The target is an antA/AntB antirepressor family protein from Elizabethkingia miricola, and the sequence used here may be a single domain of it. Both the structures and the outcomes below came from a computer model, and none of them has been tested in the laboratory.

Target sequence: MTLELIKTENGKTAVQCSLLYNALGLAPQHYARWVGRNITRNPFAEIDKDFIPMKWDELHGNTPPMGEQNQSPKREFILTLEFAKKLAMLSRTEKGEEIRNYFLACEKAVQENTNALNTELLHELETFREIERFKEIRNEANKNIRNSRKNLAAIQENVKQLSYKQLTLF

The site was built mostly from helices. One part was greasy, with Leu19, Leu20, Leu81, Ala84, Ile99, Tyr102 and Phe103, and beside it lay the strand residues Thr13 and Val15 and the loop residues Met1 to Leu5. A second stretch ran from Cys106 to Arg129, where leucines such as Leu117, Leu121 and Leu125 alternated with charged residues such as Glu124 and Arg129.

The binder was a minibinder of 77 residues: two long helices joined by a short loop.

Starting design: SKREDFEVILALLRAIIEEQFEENKQKNRKMLEQMKKDGIFDPKQVRKLIRKMQRRFEKQQDEILDQIEEALRDKNR

The predicted pose of the binder on its target:
């Protein structure tokens, strides 16, 4: 059975609370106490922002187990991804420590890749500016070549005129 | 089951990484748009780099997610 990530109205991913709790390796018999401590009585958690309560029927499409032997259905919530991450980071189990290490390693890898890409992009932009600078130098050199060719033509004409003058004196 | 627990963690990690890459893509796009606005760099070249950057971010995202999935699969064995 796979985790069903639920998209919120903002298109953000959400996590089913009971599935997160089990994945953190927390004792099943303490779920209600944990929910109270970390969600419903958590002064820093806001309903409709960090979590949304779910009814059993809406989640599963079934009536919760009932009868003389049944206990109350487990309370269920949809948690934002950010809130689920915070809860996982605060877990004090061996599984929680393993998850924390994965989060830190992933965050570091993403940041390092982002930094490397930004450095490469800046270098590419700077290289393009250098190419444009060389194009400006080329254009200036071409202008100077044209001017020197003009001057050469004028000199060549003057030499011709001096040569003809010499010939006519005889 | 332990398999269901690993799949929950994998899905959570995948979603968190995808969100972080999207945030980084938006920050870099904003930076490049500011560079285009400042007029120091040719706007055509900046637009090309924005597209190139987004493709590279998507490729890096896929690579990291594949590595995480493989690592979790090895631990589940």

In the model, the first helix laid Val8, Leu12, Leu13 and Ile16 against the greasy part. The loop, with Ile40 and Phe41, reached Arg129. The second helix ran back along the target, with Leu49, Met53 and Phe57 near its leucines and Leu72 on Tyr102. This design was the first current lead.

The first candidate carried valine in place of Leu12 and tyrosine in place of Leu13, both in the middle of the first helix. Its predicted affinity was lower, and the lead stayed. Leu12 had packed against the target's Leu81 and Phe103, and Leu13 against Tyr102 and Phe103. The model could not place the new side chains reliably, so their contacts are unknown. Tyrosine's extra bulk and polar hydroxyl may have suited this greasy spot poorly.

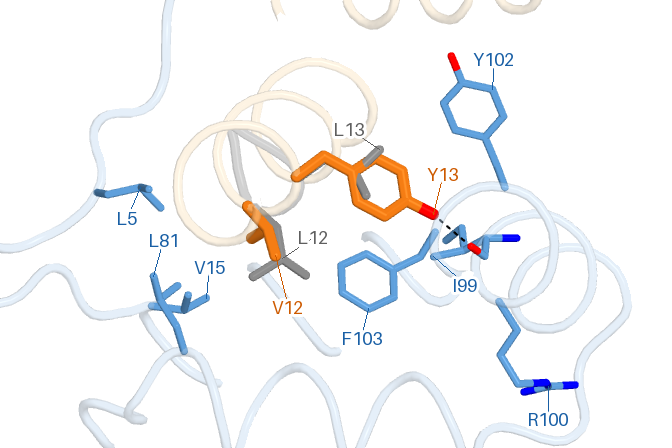
Leu13 to tyrosine and Leu12 to valine, with the old side chains in gray, the new ones in orange and the target's Leu81, Tyr102 and Phe103 among the residues in blue. Only one of the repeated predictions is pictured each time, with dashes for its possible hydrogen bonds; the discussion ignores those that don't recur across predictions.

Next came asparagine in place of Glu4 and valine in place of Glu7, near the start of the first helix. Predicted binding was about as strong as before, and the lead was kept. Glu4 had rested on the target's Met1, while Asn4 made only light contact with Met1 and Leu3. Position 7 grazed Leu3 before and after. Elsewhere, the binder's Leu12 lost its contact with Phe103. Such slight contacts at the edge probably contributed little either way.

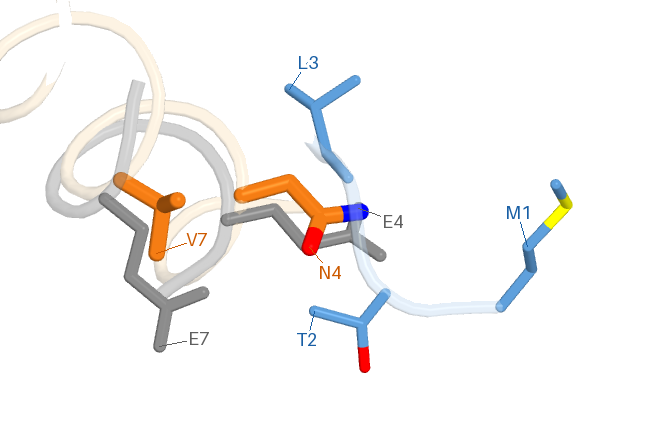
Glu7 to valine and Glu4 to asparagine, beside the target's Met1, Thr2 and Leu3.

Another candidate paired tyrosine in place of Leu13 with serine in place of Asp42, a loop residue. The predicted effect was negative, so the lead did not change. Leu13 had packed on the target's Tyr102 and Phe103, whereas Asp42 had no steady contact to lose. Neither new side chain was placed with confidence. The result fits the idea that tyrosine was too large or too polar at position 13, though the loop mutation came with it.

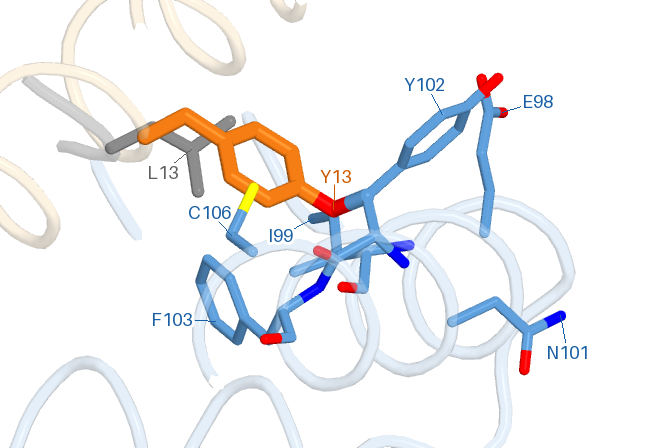
Leu13 to tyrosine, near the target's Tyr102, Phe103 and Cys106.

Three mutations to the first helix followed: asparagine in place of Glu7, leucine in place of Ala11 and phenylalanine in place of Glu19. Predicted affinity fell, and the candidate was dropped. In the lead, Glu7 touched the target's Leu3 lightly, Ala11 sat on Leu5 and Glu19 lay along Leu81. The new contacts could not be read from the model. Two of the replacements were much larger than the originals, and crowding is a possible cause.

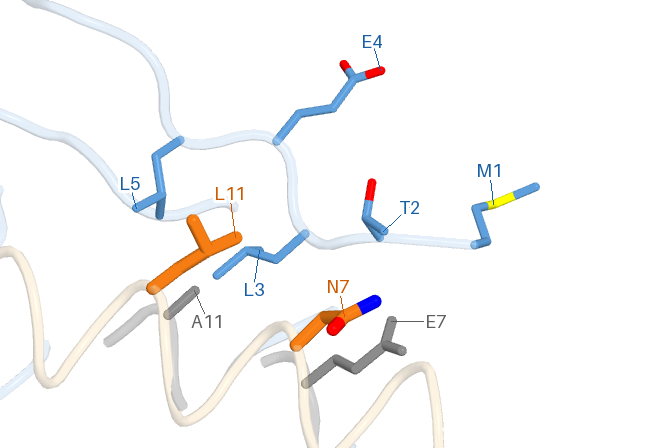
Ala11 to leucine and Glu7 to asparagine, laid onto the earlier design's pose near the target's Leu3 and Leu5.

The next candidate had methionine in place of Leu12 and serine in place of Phe57, one on each helix. Predicted binding was far stronger, and it became the current lead. Met12 now packed against the target's Val15, Leu20 and Ala84 instead of Leu81 and Phe103. Ser57 kept only a light touch on Leu117, where Phe57 had also packed on Thr114. Glu7 settled on Leu3, Phe41 reached Glu126, and the side chain of Gln60 hydrogen-bonded to the backbone of Asn113; Met53 lost Leu117. Methionine's long, flexible side chain may have suited the greasy pocket, but the two mutations were not separated.

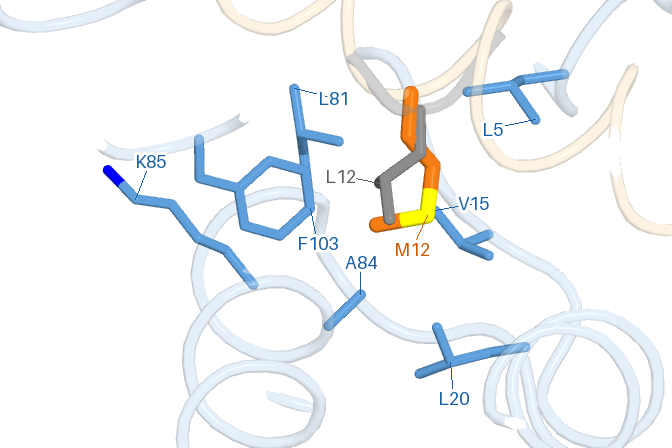
Leu12 to methionine, among the target's Val15, Leu20, Leu81 and Ala84.

On this new lead, asparagine in place of Asp5, arginine in place of Gln45 and valine in place of Leu72 were tried together. Predicted affinity was far lower, and the lead stood. Asp5 had formed a salt bridge with the target's Lys95; Asn5 instead hydrogen-bonded to the backbone of Asn22, and both packed on Ala23. Arg45 still lay on Phe128, and Val72 still lay on Tyr102. Away from the mutations, Glu7 lost Leu3 and Lys75 lost its salt bridge with Glu98. So many contacts survived that they do not account for the size of the drop.

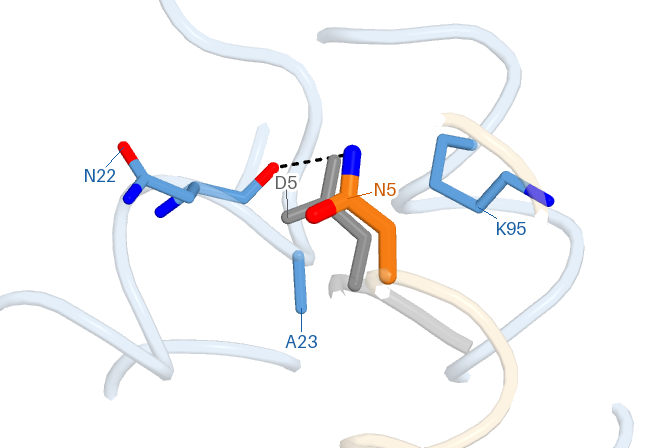
Asp5 to asparagine, with the target's Asn22, Ala23 and Lys95.

Phenylalanine in place of Asp42 and alanine in place of Leu72 made up the next candidate. Here too predicted binding was far weaker, and the lead remained. Asp42 had packed on the target's Phe128, and Leu72 on Tyr102. The new side chains had no dependable placement. Alanine is much smaller than leucine and would probably cover less of Tyr102, which may be part of the loss.

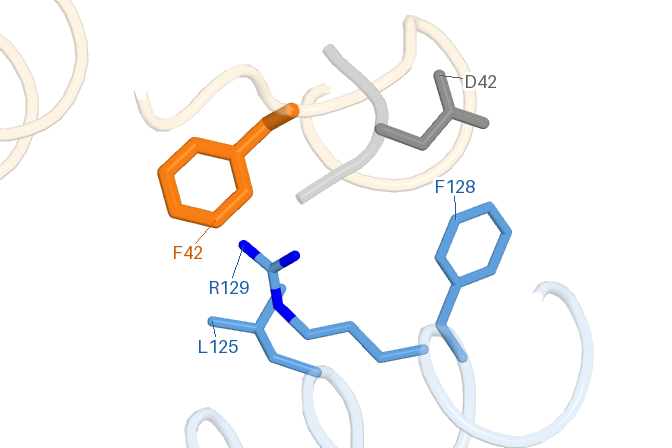
Asp42 to phenylalanine, near the target's Leu125, Phe128 and Arg129.

Two mutations in the second helix came next, methionine in place of Leu49 and histidine in place of Asn76. The predicted effect was positive, and this candidate became the current lead. Met49 packed on the same target residues as Leu49 had: Leu121, Glu124 and Leu125. Position 76 had no steady contact in either version. Gln20 gained a side-chain hydrogen bond to the backbone of Glu107 and Gln60 gained Leu117, while Ile64 lost Ala109. These small shifts do not clearly explain the gain.

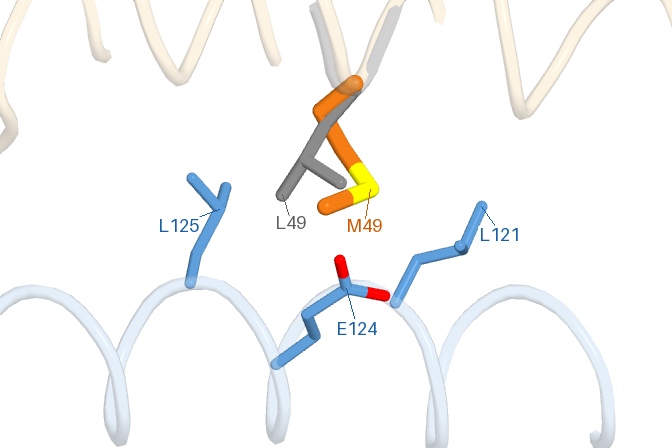
Leu49 to methionine, against the target's Leu121, Glu124 and Leu125.

Isoleucine in place of Glu7 was then combined with lysine in place of Ser57. Predicted affinity was far lower, so the lead was unchanged. Glu7 had packed on the target's Leu3, and Ser57 had only brushed Leu117. Neither replacement was confidently placed. A charged lysine beside a greasy leucine may have been unfavorable, but the trial cannot say which mutation did the harm.

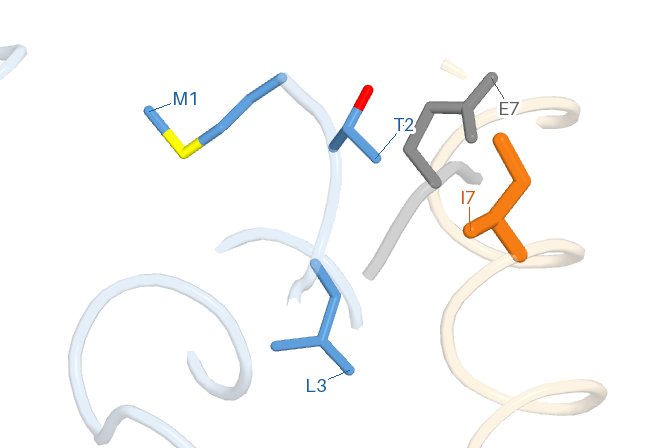
Glu7 to isoleucine, close to the target's Met1, Thr2 and Leu3.

Lysine in place of Glu4 and threonine in place of Arg56 left the prediction about where it was, and the lead was kept. Glu4 had no steady contact in this lead, and Lys4 only skimmed the target's Leu3 and Leu19. Thr56 packed on Leu117, as Arg56 had. Ile64 regained Ala109, while Gln20 lost its hydrogen bond to Glu107. The preserved contact with Leu117 may be why so large a change in size and charge cost so little.

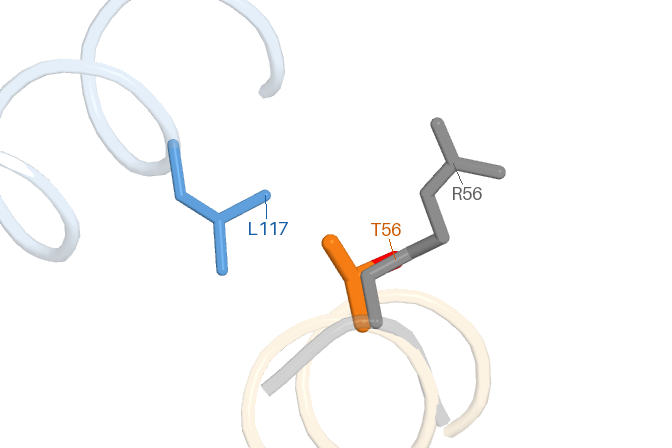
Arg56 to threonine, beside the target's Leu117.

The following candidate had glutamine in place of Glu4, leucine in place of Val8 and glutamate in place of Ile40. Predicted binding was stronger, and it took over as the current lead. Gln4 packed on the target's Leu19. Leu8 covered Leu19 and Leu20, where Val8 had touched Leu3, Leu19 and Ala23. In the loop, Ile40 had merely brushed Arg129, and Glu40 formed a salt bridge with it. That pairing of opposite charges is a plausible source of the gain, although three mutations arrived at once.

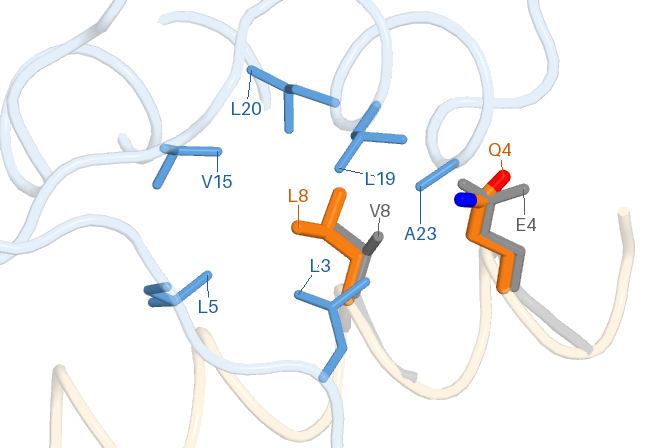
Val8 to leucine and Glu4 to glutamine, around the target's Leu3, Leu19, Leu20 and Ala23.

Arginine in place of Glu19, phenylalanine in place of Met53 and asparagine in place of Glu69 were tested next. The predicted effect was negative, and the lead held. Arg19 left the target's Leu81 for a salt bridge with Glu82. Phe53 touched Thr114, Leu117, Asn118 and Leu121, where Met53 had packed on Leu121 alone. Position 69 had no steady contact before or after. On contacts alone this looked no poorer, so the decline is unexplained.

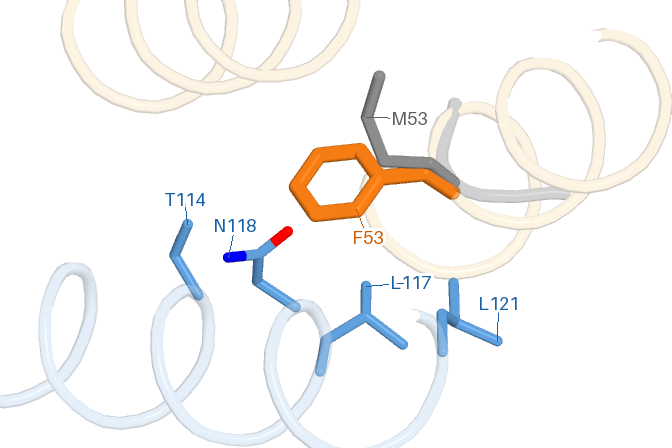
Met53 to phenylalanine, facing the target's Thr114, Leu117, Asn118 and Leu121.

A candidate with asparagine in place of Asp5 and serine in place of Ile16 was predicted to bind about equally well, and the lead was retained. Asn5 stayed on the target's Ala23, as Asp5 had. Ile16 had packed on Leu81, Lys85 and Phe103; Ser16 gave up Leu81 but hydrogen-bonded to Lys85. That polar contact may have offset the lost greasy one.

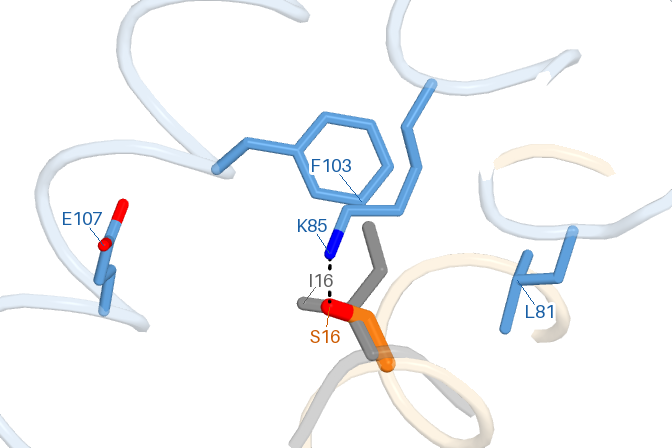
Ile16 to serine, near the target's Leu81, Lys85 and Phe103.

Asparagine in place of Asp5 returned, this time with alanine in place of Arg77 at the binder's far end. Predicted affinity was essentially unchanged, and so was the lead. Asn5 packed on the target's Ala23 and hydrogen-bonded to the backbone of Asn22. Position 77 had no steady contact with either residue, which fits the small effect.

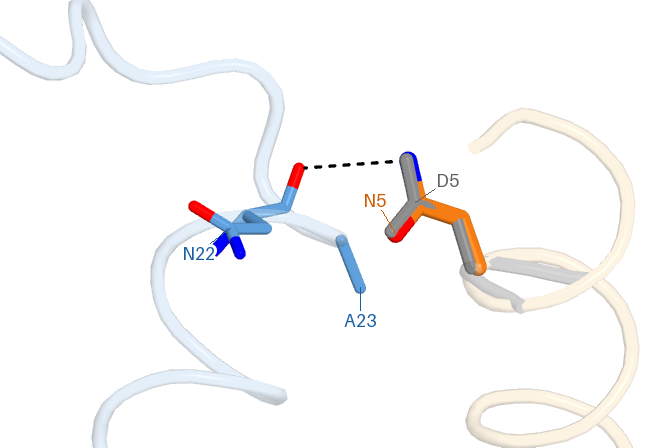
Asp5 to asparagine, beside the target's Asn22 and Ala23.

Lysine in place of Gln20 and alanine in place of Gln60 also gave a level prediction, and the lead stayed put. Gln20 had hydrogen-bonded to the backbone of the target's Glu107 and packed on Val110; Lys20 kept only Val110. Ala60 lost the hydrogen bond to the backbone of Asn113 and barely met that residue. Asn24 gained a hydrogen bond to Gln111, which may have made up part of the difference.

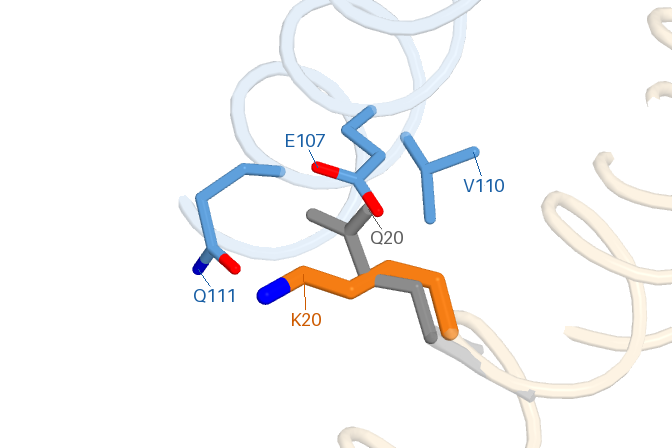
Gln20 to lysine, with the target's Glu107, Val110 and Gln111.

Valine in place of Leu8, glycine in place of Ile17 and glutamate in place of Lys52 were then combined. Predicted binding was far weaker, and the lead was not replaced. Val8 moved from the target's Leu19 and Leu20 to Leu3 and Ala23. Gly17 scarcely met Cys106, where Ile17 had packed on Cys106 and Val110. Glu52 lost both Leu121 and the salt bridge with Glu124, and Gln60 lost its hydrogen bond. Glutamate's negative charge near Glu124 was probably unhelpful, but the share of each mutation is unknown.

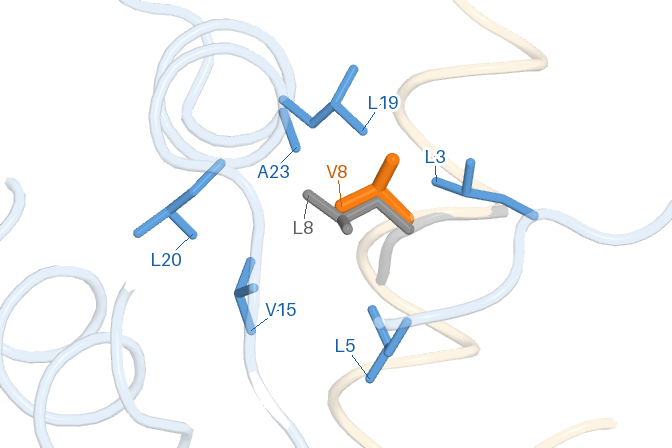
Leu8 to valine, around the target's Leu3, Leu19, Leu20 and Ala23.

The last candidate had glutamate in place of Met49 and histidine in place of Glu69. Its predicted affinity was far lower, and the lead was left as it was. Met49 had packed on the target's Leu121, Glu124 and Leu125, while Glu69 had touched nothing steadily. The new side chains were not reliably placed. A negative charge beside two leucines and Glu124 is a likely reason for the loss.

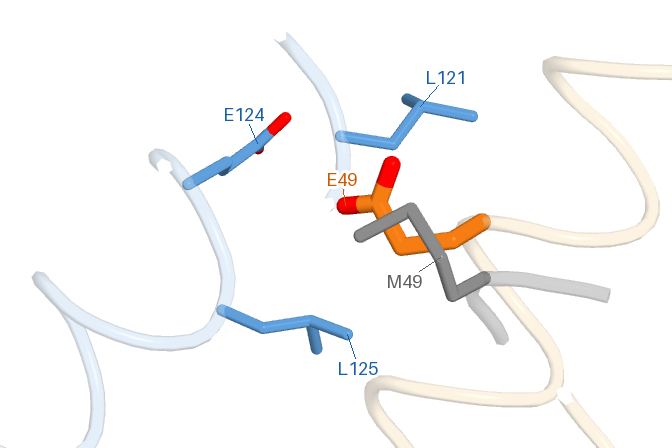
Met49 to glutamate, against the target's Leu121, Glu124 and Leu125.

The best design overall was therefore the candidate that brought in Gln4, Leu8 and Glu40, on top of Met12, Ser57, Met49 and His76 from earlier leads. Its predicted binding was far stronger than the starting design's.

Final design: SKRQDFELILAMLRAIIEEQFEENKQKNRKMLEQMKKDGEFDPKQVRKMIRKMQRRSEKQQDEILDQIEEALRDKHR

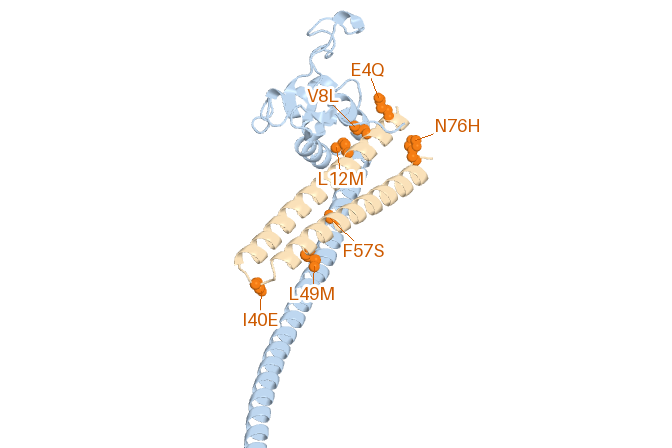
The whole final complex, with the target in pale blue, the binder in pale orange and the side chains that differ from the start as orange spheres.

The predictions favor a binder whose first helix is greasy where it meets the target's Leu19, Leu20, Leu81, Tyr102 and Phe103. Leucine at 8 and methionine at 12 belonged to improved candidates, and leucine at 13 looked worth keeping, since both candidates with tyrosine there did worse. Position 16 was more forgiving and accepted serine, which could hydrogen-bond to Lys85.

On the second helix, position 49 wants a flexible, uncharged side chain against Leu121 and Leu125; leucine and methionine both served, and glutamate is best avoided. Leucine at 72, on Tyr102, is the safer choice, because the candidates with valine or alanine there fell far behind, though always with other mutations. Charges should complement the target's: glutamate at 40 toward Arg129, and lysine at 52 toward Glu124. Serine at 57 came with a large gain and lysine there with a large loss, but neither was tested alone.

The rim asked for less. Position 4 accepted several polar or charged residues, and asparagine at 5 was neutral in two of its three trials. Lysine at 20 and alanine at 60 were tolerated together. Richer contacts did not guarantee a better prediction, as phenylalanine at 53 showed, so mutations that arrived in groups would need testing one at a time before any gets firm credit.